The surface this binder covers is made mostly of loops, where aromatic and other hydrophobic side chains lie among acidic and polar ones. It belongs to an extradiol ring-cleavage dioxygenase class III enzyme subunit B domain-containing protein, possibly just one domain of it. Every structure here, and every gain or loss in binding, is a computed estimate, not a measurement.

Target sequence: MSKKLPVLFIGHGSPMNAILDNSYTKALKKIADEIGRPEAILVVSAHWQTRGTYITYKDEPTQIYDFYGFPEELYNIKYKPKNCEKYSKIILEELKGENIKSTNEWGLDHASWAVLIHMYPKADIPVIEMSLNILLDEEGHYELGKKLYKLREKGILVIGSGNIVHNLMNFREEIDAEPFKWAVDFDKYISDAVKYKQHDKLINYKNVGKIAQLSVPTDEHYLPLLYTAAMQWEKEGAEFEYEGIQNASMSMRCIKIE

Starting minibinder, 81 residues: MSYPFFEIHARPGEYRLSLMFPGGKAILTFASKEEIREIVENPEVFEEVVKKYFPGELSPEEKEFVLKALKAFLRWVERFQ

Co-folded model of the target and the binder:
């Protein structure tokens, strides 16, 4: 197949969005309509951190509810893609030499299924997750992300799933609460760096100082962005399919590169 | 919708439980599964952890939620870590 797919970063936010109908979830549906149906989806998940890089291998991955206390309706959502093993093998072959391992011990956490329930609700597209290797620094994640770019030519939609701004200690209950200025400022800094292809600023985001410390108190929700950015071809641009901050401290920004 | 919730973030050597409820917000961080298990199995240890992360007084219902969250977290970590 010669068609090149876009690559995405999705701000996934709260698992509650899986059962909501709002401007964000409508944007997810629109993104999927624009992209069409890939042969498979690879999600780089903020919620799966390992020593070494892993991908899921199980043909019918387990759905993981990595949260508690939410309405029962959320736990009744089933997202059960099949035929995933074939594409895990393709990904492992493409990444031969990068010391990528496979496992049956992980499945689909909400960084994947809570987004994909809106984008591809029939769960009829194979889904594989890739972990974040805790031994890598920002440049290491970016360099690994570069190795994924050929997957775009193999019918595989790659999604970095995280949040550019993710601060739960400053979380406000109201979904449309007024965003903190530091969250707005950091989200703007990062989106400008994406827009102007300033990938050095994305890698070195900590140089921004206090607003970066507040916006990214731990890096797991930020790091998937580096994978998305790393797959940008020189003549490609970025489009912001959704912009918004939920609960004052979670940027839901969605980025499409094509 | 229930307001009380938690999210799980676990990596080797750092197990984080992010709790959000009306009585407080906290990110509980543990170095091992054994540490989580000790809290779940020993009421005195549990009370010390509650005081550490929630310096205000929690209601009995809020404490019960925290304990249920820690039990669920332990089961999750034991299964997936």
């Amino acid at each position: 197949m010669s068609k090149k797919l876009p690559v995405l970063f999705i701000g996934h936010g709260s698992p509650m969005n899986a059962i909501l109908d709002n401007s964000y979830t409508k944007a997810l549906k629109k993104i999927a309509d624009e992209i069409g149906r890939p042969e498979a989806i690879l999600v780089v998940s903020a919620h799966w951190q390992t020593r070494g890089t892993y991908i899921t291998y199980k043909d019918e991955p387990t759905q993981i509810y990595d949260f508690y206390g939410f309405p029962e309706e959320l736990y009744n959502i089933k997202y059960k893609p099949k035929n995933c093993e074939k594409y895990s093998k393709i990904i492992l072959e493409e990444l031969k030499g990068e010391n990528i391992k496979s496992t049956n011990e992980w499945g689909l956490d909400h960084a994947s299924w809570a987004v994909l329930i809106h984008m591809y609700p029939k769960a009829d597209i194979p889904v594989i997750e890739m972990s974040l290797n805790i031994l890598l620094d920002e440049e290491g994640h970016y360099e690994l992300g570069k190795k994924l770019y050929k997957l775009r030519e193999k019918g595989i939609l790659v999604i970095g799933s995280g949040n550019i701004v993710h601060n739960l200690m400053n979380f406000r209950e109201e979904i449309d609460a007024e965003p903190f200025k530091w969250a707005v400022d950091f989200d703007k800094y990062i989106s400008d760096a994406v827009k102007y292809k300033q990938h050095d600023k994305l890698i070195n985001y900590k140089n921004v100082g206090k607003i970066a410390q507040l916006s990214v108190p731990t890096d797991e929700h930020y790091l998937p962005l580096l994978y998305t950015a790393a797959m940008q071809w020189e003549k490609e641009g970025a489009e912001f399919e959704y912009e918004g901050i939920q609960n004052a401290s979670m940027s839901m920004r969605c980025i499409k590169i094509e | 919708m229930s307001y009380p919730f938690f999210e799980i973030h676990a990596r080797p050597g750092e197990y984080r439980l992010s709790l959000m409820f009306p009585g407080g917000k906290a990110i509980l961080t543990f170095a091992s599964k054994e540490e989580i298990r000790e809290i779940v199995e020993n009421p005195e240890v549990f009370e010390e952890v509650v005081k550490k992360y929630f310096p205000g007084e929690l209601s009995p219902e809020e404490k019960e939620f925290v304990l249920k969250a820690l039990k669920a977290f332990l089961r999750w970590v034991e299964r997936f870590q």

In the starting model, the binder's first strand forms backbone hydrogen bonds with target Asp66 and Tyr68. Its second and third strands reach target Leu168 and Met169, and its third helix covers target Ile64 and Trp106. Each round makes several changes to the running best, so no single change can take the credit or blame.

Q: Could Y3T, I27L, R79L and F80M give the binder a tighter hold on the target?

A: No, the predicted hold is much looser. Previously, binder Ile27 rests on target Met169, and binder Phe80 on target Ile64 and Trp106, while positions 3 and 79 touch little. The variant cannot be placed reliably, so its contacts are unknown, though flexible methionine may replace a flat ring poorly.

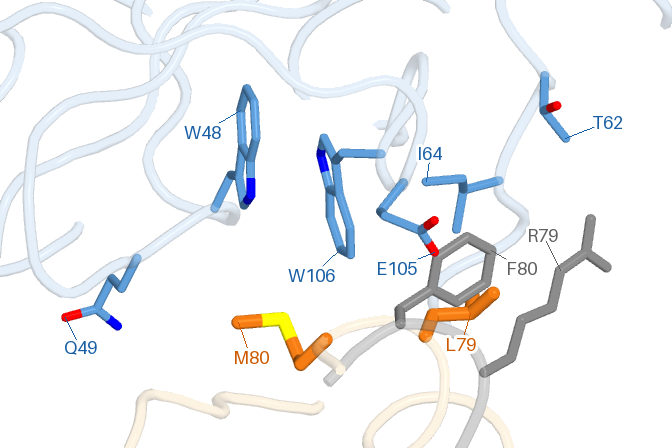
F80M and R79L near target Ile64, Thr62 and Trp106, with old side chains gray, new ones orange and target residues blue. Here and below, any dashes link polar atoms that lie close in one sampled model; the discussion ignores those that don't recur across predictions.

Q: Should M1L, S2N and R16K go into affinity maturation?

A: No; they are predicted to undermine binding. The first two positions have no lasting contact to lose, but binder Arg16 forms a salt bridge with target Glu220. Lysine keeps the charge with less reach and fewer hydrogen-bond donors. That may matter, but no trustworthy pose emerges to show it.

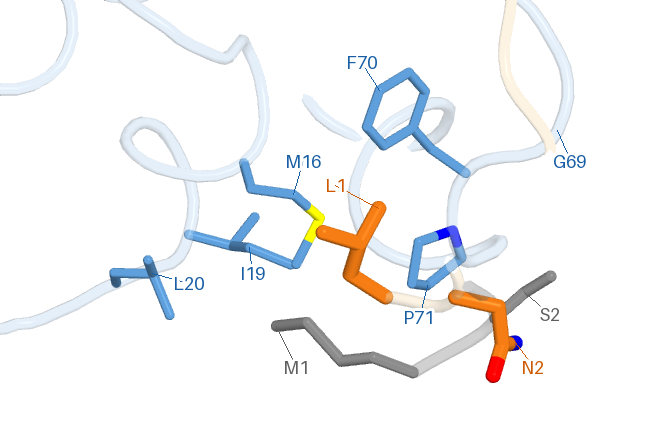
M1L and S2N near target Met16, Phe70 and Pro71.

Q: Could S2P, F6Y, E7K and R79Y weaken the interaction?

A: Yes, the prediction is much weaker. Of the replaced residues, only binder Phe6 is well engaged, lying against target Phe67 and Tyr68. The variant's placement is uncertain, leaving the cause open.

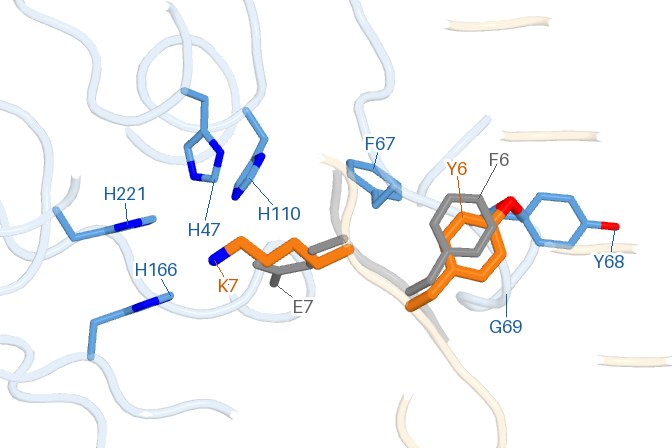
E7K and F6Y near target His47, Phe67 and Tyr68.

Q: With I8K, H9Y, R11E and A26P, would the complex be more or less stable?

A: Less stable, by prediction. The binder shifts. Its Lys8 pairs with target Glu105, but the backbone bond from position 8 to target Asp66 disappears. Binder Tyr9 moves onto target Gln49, Thr50 and Ile134, while Glu11 loses the arginine's contacts with target Gln49 and Ile134. A new salt bridge apparently cannot offset the rearrangement.

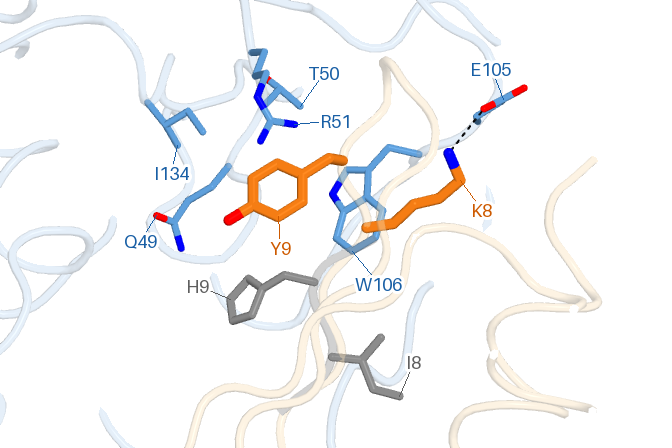
H9Y and I8K near target Gln49, Thr50, Glu105 and Trp106.

Q: Are P12D, W76F and F80Y harmful or helpful?

A: Helpful, according to the prediction, and this becomes the running best. Binder Asp12 gives up proline's contacts with target Thr50, Arg51 and Ile134. In the helix, Phe76 keeps target Asp66 and Trp106 but releases Ile64, while Tyr80 still covers target Ile64 and Trp106. The backbone bond to target Tyr68 passes from binder Phe6 to Pro4, so the smaller ring at 76 may let the strand settle differently.

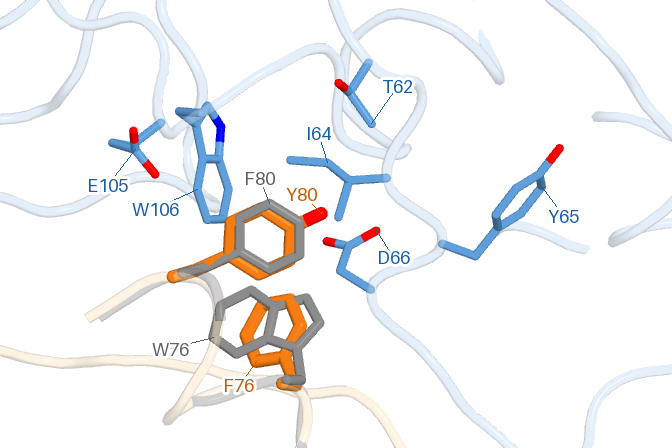
F80Y and W76F near target Ile64, Asp66 and Trp106.

Q: Is the P4T, K25V, A69R and A72K variant affinity-enhancing, affinity-reducing or neutral?

A: Affinity-enhancing in the model, so all four changes join the running best. Binder Val25 trades lysine's hydrogen bonds to the target backbone for packing on target Leu168 and Met169, a plausible fit for that greasy patch. Binder Thr4 keeps the backbone bond to target Tyr68, and Arg69 and Lys72 offer that residue longer chains than the alanines did. Binder Arg16 also gains bonds to target Thr218 and Glu220.

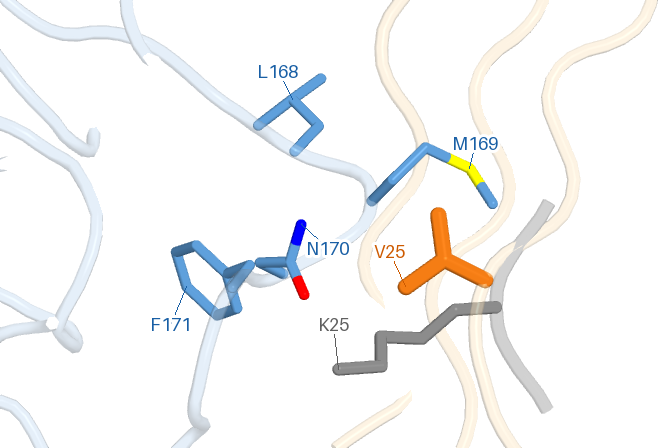
K25V near target Leu168, Met169 and Phe171.

Q: Could M1F, E7D and R11E tighten the hold?

A: No, it is computed to be far looser. Binder Phe1 adds contact with target Phe171 but loses a backbone bond to Glu173, and binder Asp7 withdraws from the like charge of target Glu220. Reversing the charge at binder position 11 removes its salt bridge with target Asp219 and its packing on Ile134, a likely cost.

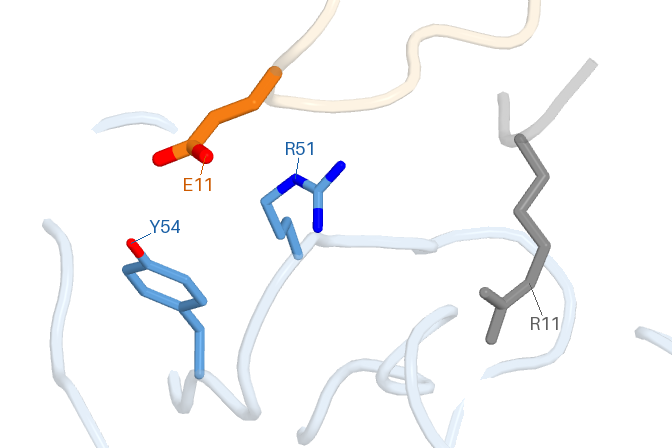
R11E near target Arg51 and Tyr54.

Q: Should F6L, R11K and K68E be taken forward?

A: No; they are expected to undermine binding badly. In the running best, binder Phe6 lies across target Asp66, Phe67 and Tyr68, binder Arg11 pairs with target Asp219, and binder Lys68 hydrogen-bonds to target Tyr68. All are altered at once, and no dependable pose remains.

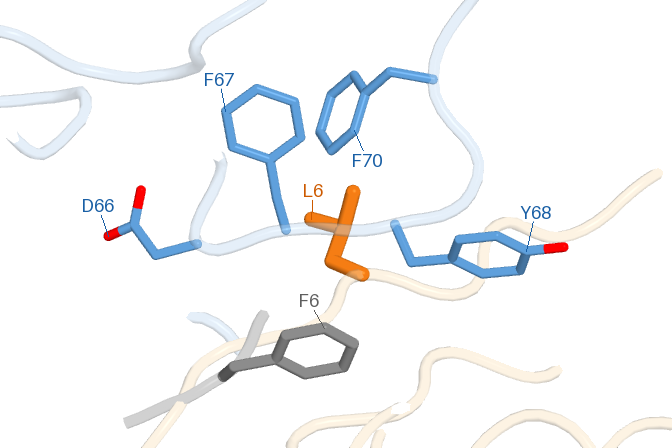
F6L near target Asp66, Phe67 and Tyr68.

Q: Could F5L, S18W, R79T and Y80I weaken the interaction?

A: Yes, greatly, the model suggests. Binder Phe5 had nestled among target Pro15, Phe67, Phe70 and Leu168, and binder Tyr80 had covered target Ile64 and Trp106. Losing both rings, or adding bulk near target Leu168, could be responsible, but the pose is too uncertain to tell.

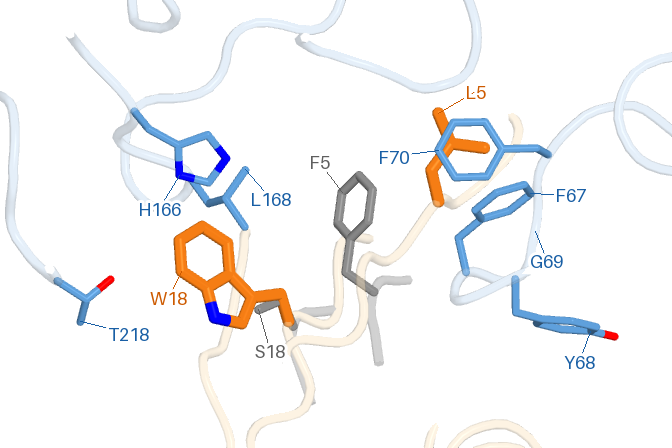
F5L and S18W near target Phe67, Phe70 and Leu168.

Q: Would Y3F, F6L, R11K and E14N make the complex more or less stable?

A: Much less stable, as modelled. Binder Phe3 keeps target Phe70 and Phe171 but loses Met16, and position 14 stays free. Binder Leu6 retains its backbone bond to target Asp66 yet no longer reaches Phe67 or Tyr68. Binder Lys11 misses target Asp219 and Ile134, which suggests that positive charge alone is not enough.

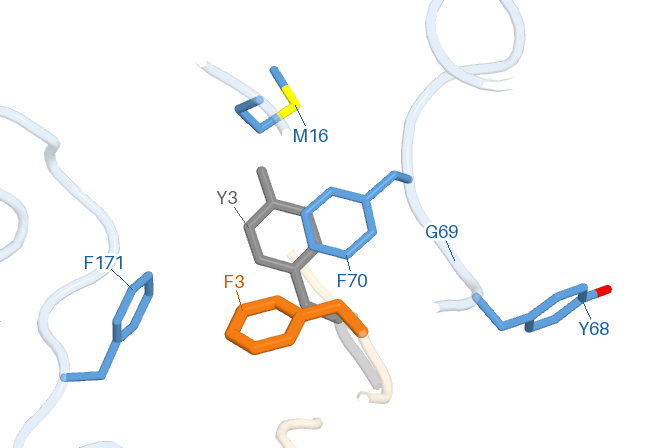
Y3F near target Met16, Phe70 and Phe171.

Q: Do T4S, F5W and F6Y harm or help?

A: The predicted harm is large. Binder Ser4 keeps its backbone bond to target Tyr68 but no longer packs against it. Binder Trp5 loses target Phe67 and Leu168 and touches Phe171 instead, perhaps because it is too big for the original seat. Binder Tyr6 keeps phenylalanine's contacts.

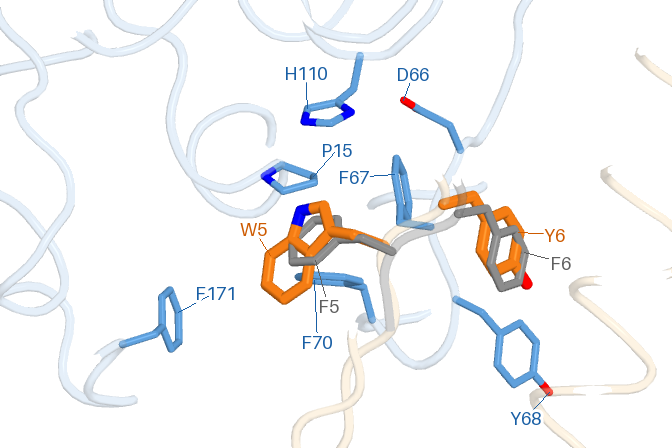
F5W and F6Y near target Pro15, Phe67, Tyr68 and Phe70.

Q: How would you classify the F5M, R11Y, R16T and I27V variant?

A: Strongly affinity-reducing, by prediction. Binder Met5 loses target Leu168, and the shorter Val27 loses target Met169. Binder Tyr11 and Thr16 make no lasting contact, so the salt bridges to target Asp219 and Glu220 both vanish. These acids probably need positive partners.

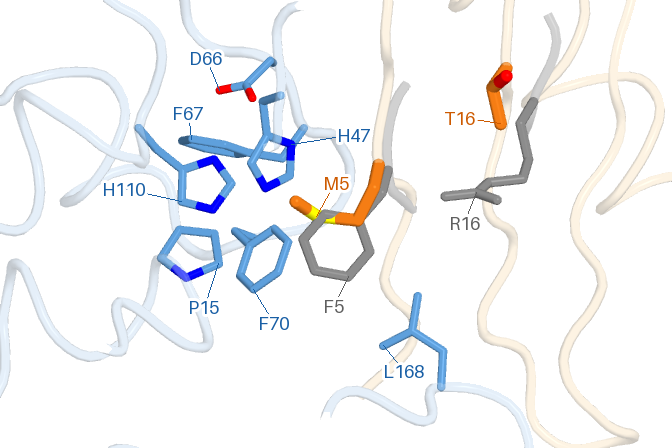
F5M and R16T near target Pro15, Phe67, Phe70 and Leu168.

Q: Could Y3F, F6L and H9T give a tighter hold?

A: No, a far looser one is expected. The changes alter the ring beside target Phe70, remove the one beside target Phe67, and shorten the side chain touching target Gln49. The model settles on no clear arrangement, so their effects cannot be traced.

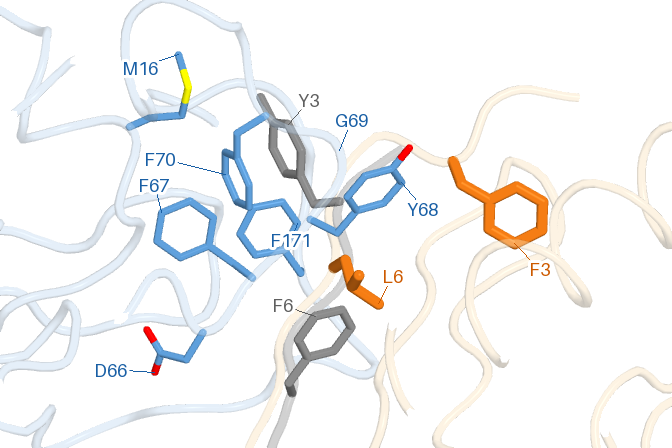
F6L and Y3F near target Phe67, Tyr68, Phe70 and Phe171.

Q: Should Y3F, F5Y and M20F go into affinity maturation?

A: Yes; they are predicted to boost binding and become part of the running best. Binder Phe3 again keeps target Phe70 and Phe171, which hints that Y3F was not the main trouble earlier. Binder Tyr5 preserves all of phenylalanine's contacts. Binder Phe20 adds target Leu168 to methionine's contact with Phe171, plausibly filling this hydrophobic patch better.

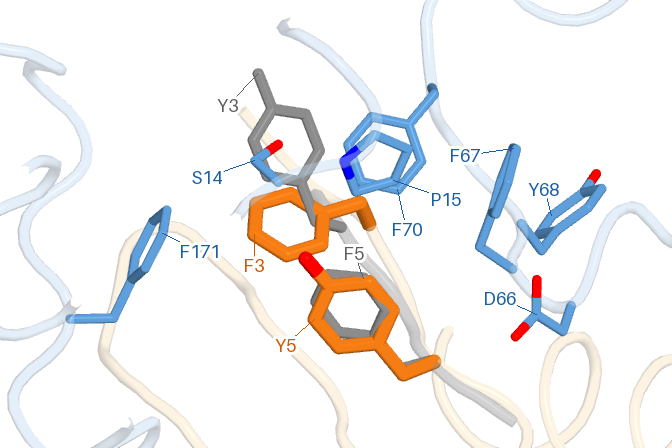
F5Y and Y3F near target Pro15, Phe67, Phe70 and Phe171.

Q: Could F6L, H9S and A26P weaken the interaction?

A: Yes, the computed weakening is severe. Binder Phe6 had covered target Asp66 through Tyr68, and binder His9 had touched target Gln49 and Thr50. Position 26 makes no steady contact, but proline lacks a backbone NH and could distort its strand. No reliable pose is available to check this.

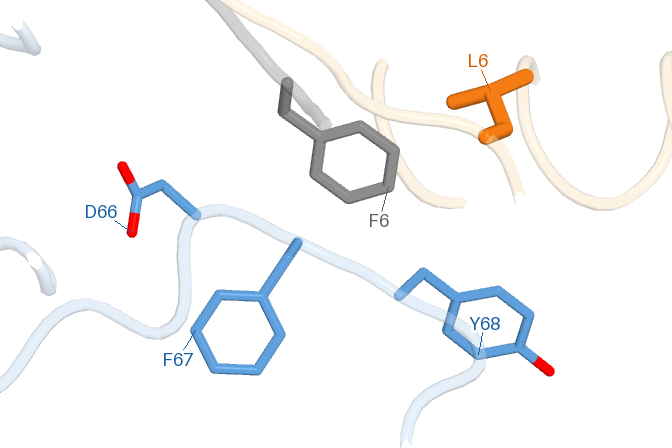
F6L near target Asp66, Phe67 and Tyr68.

Q: With F6L, A26P and I27A, would the complex be more or less stable?

A: Far less stable, the prediction says, and again the binder's position is unresolved. Binder His9 is retained, but F6L and A26P recur, and alanine removes most of the side chain that met target Met169.

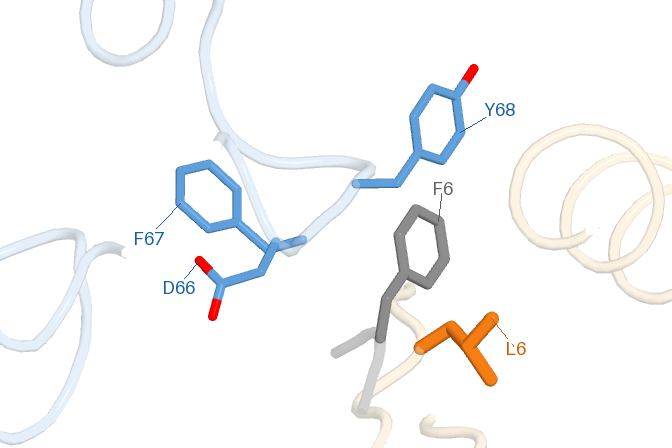
F6L beside target Asp66, Phe67 and Tyr68.

Q: Are F6W, F20M and R69G harmful or helpful?

A: Very harmful, in the model. The binder shifts, and its Trp6 keeps only target Tyr68, losing Phe67 and the backbone bond to Asp66. Binder Met20 lets go of target Leu168, and Gly69 only grazes target Tyr68. The larger ring may push the strand out of place, and glycine may loosen the helix.

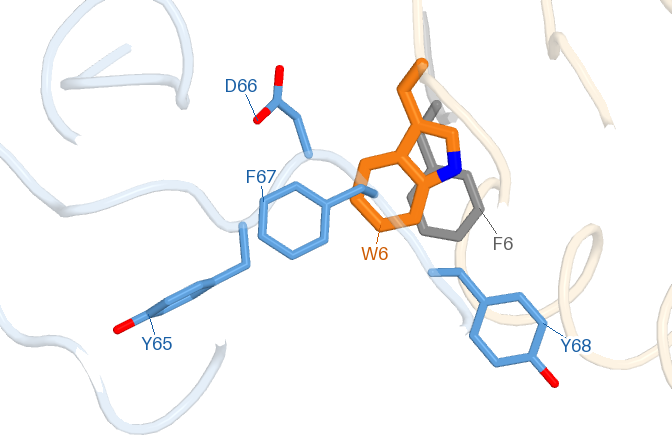
F6W near target Asp66, Phe67 and Tyr68.

Q: Is the F3Y, F6E and E7D variant affinity-enhancing, affinity-reducing or neutral?

A: It is predicted to be strongly affinity-reducing, with no credible pose. F3Y restores a residue that was tolerated before, and binder Asp7 keeps the negative charge of the glutamate that sat near target Glu220. The likelier problem is binder Glu6, which replaces a well-packed ring with an acid beside target Asp66.

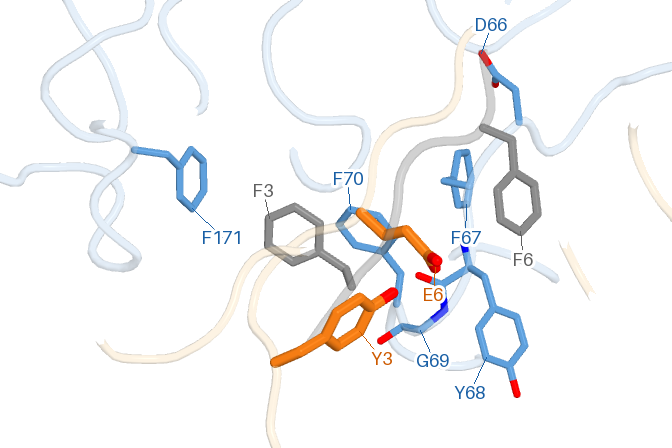
F3Y and F6E near target Asp66, Phe67, Tyr68 and Phe70.

The overall best carries P12D, W76F and F80Y, then P4T, K25V, A69R and A72K, then Y3F, F5Y and M20F. It is predicted to bind far better than the start, with a confidently modelled interface.

Final sequence: MSFTYFEIHARDGEYRLSLFFPGGVAILTFASKEEIREIVENPEVFEEVVKKYFPGELSPEEKEFVLKRLKKFLRFVERYQ

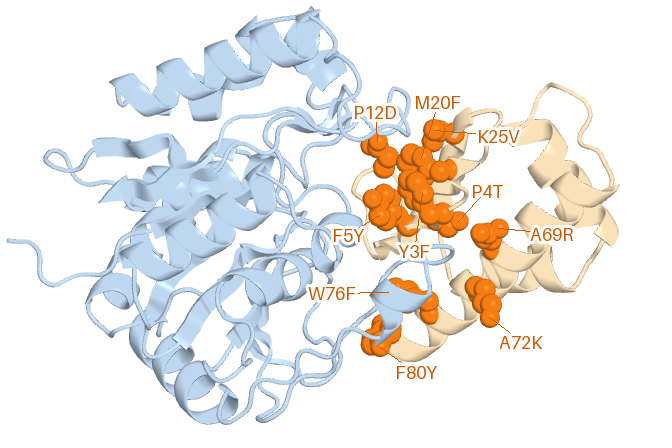
The whole final complex, with the target pale blue, the binder pale orange and the side chains that differ from the start as orange spheres.

What does this target want? The predictions favor a first strand whose positions 4 and 6 bond to the backbones of target Tyr68 and Asp66. They favor single aromatic rings along it: Phe3 against target Phe70 and Phe171, tyrosine or phenylalanine at 5 among target Pro15, Phe67, Phe70 and Leu168, and Phe6 across target Phe67 and Tyr68. Every variant replacing binder Phe6 fares much worse, though each carries other changes too.

Around that strand, the predictions favor binder Arg11 and Arg16 facing target Asp219 and Glu220, and hydrophobic Phe20, Val25 and Ile27 over the patch formed by target Leu168, Met169 and Phe171. In the helix, they favor long side chains at 68, 69 and 72 around target Tyr68, and rings at 76 and 80 over target Ile64 and Trp106. They argue against tryptophan or non-aromatic residues at 5 and 6, replacing either of those arginines, trimming Ile27, and putting proline at 26.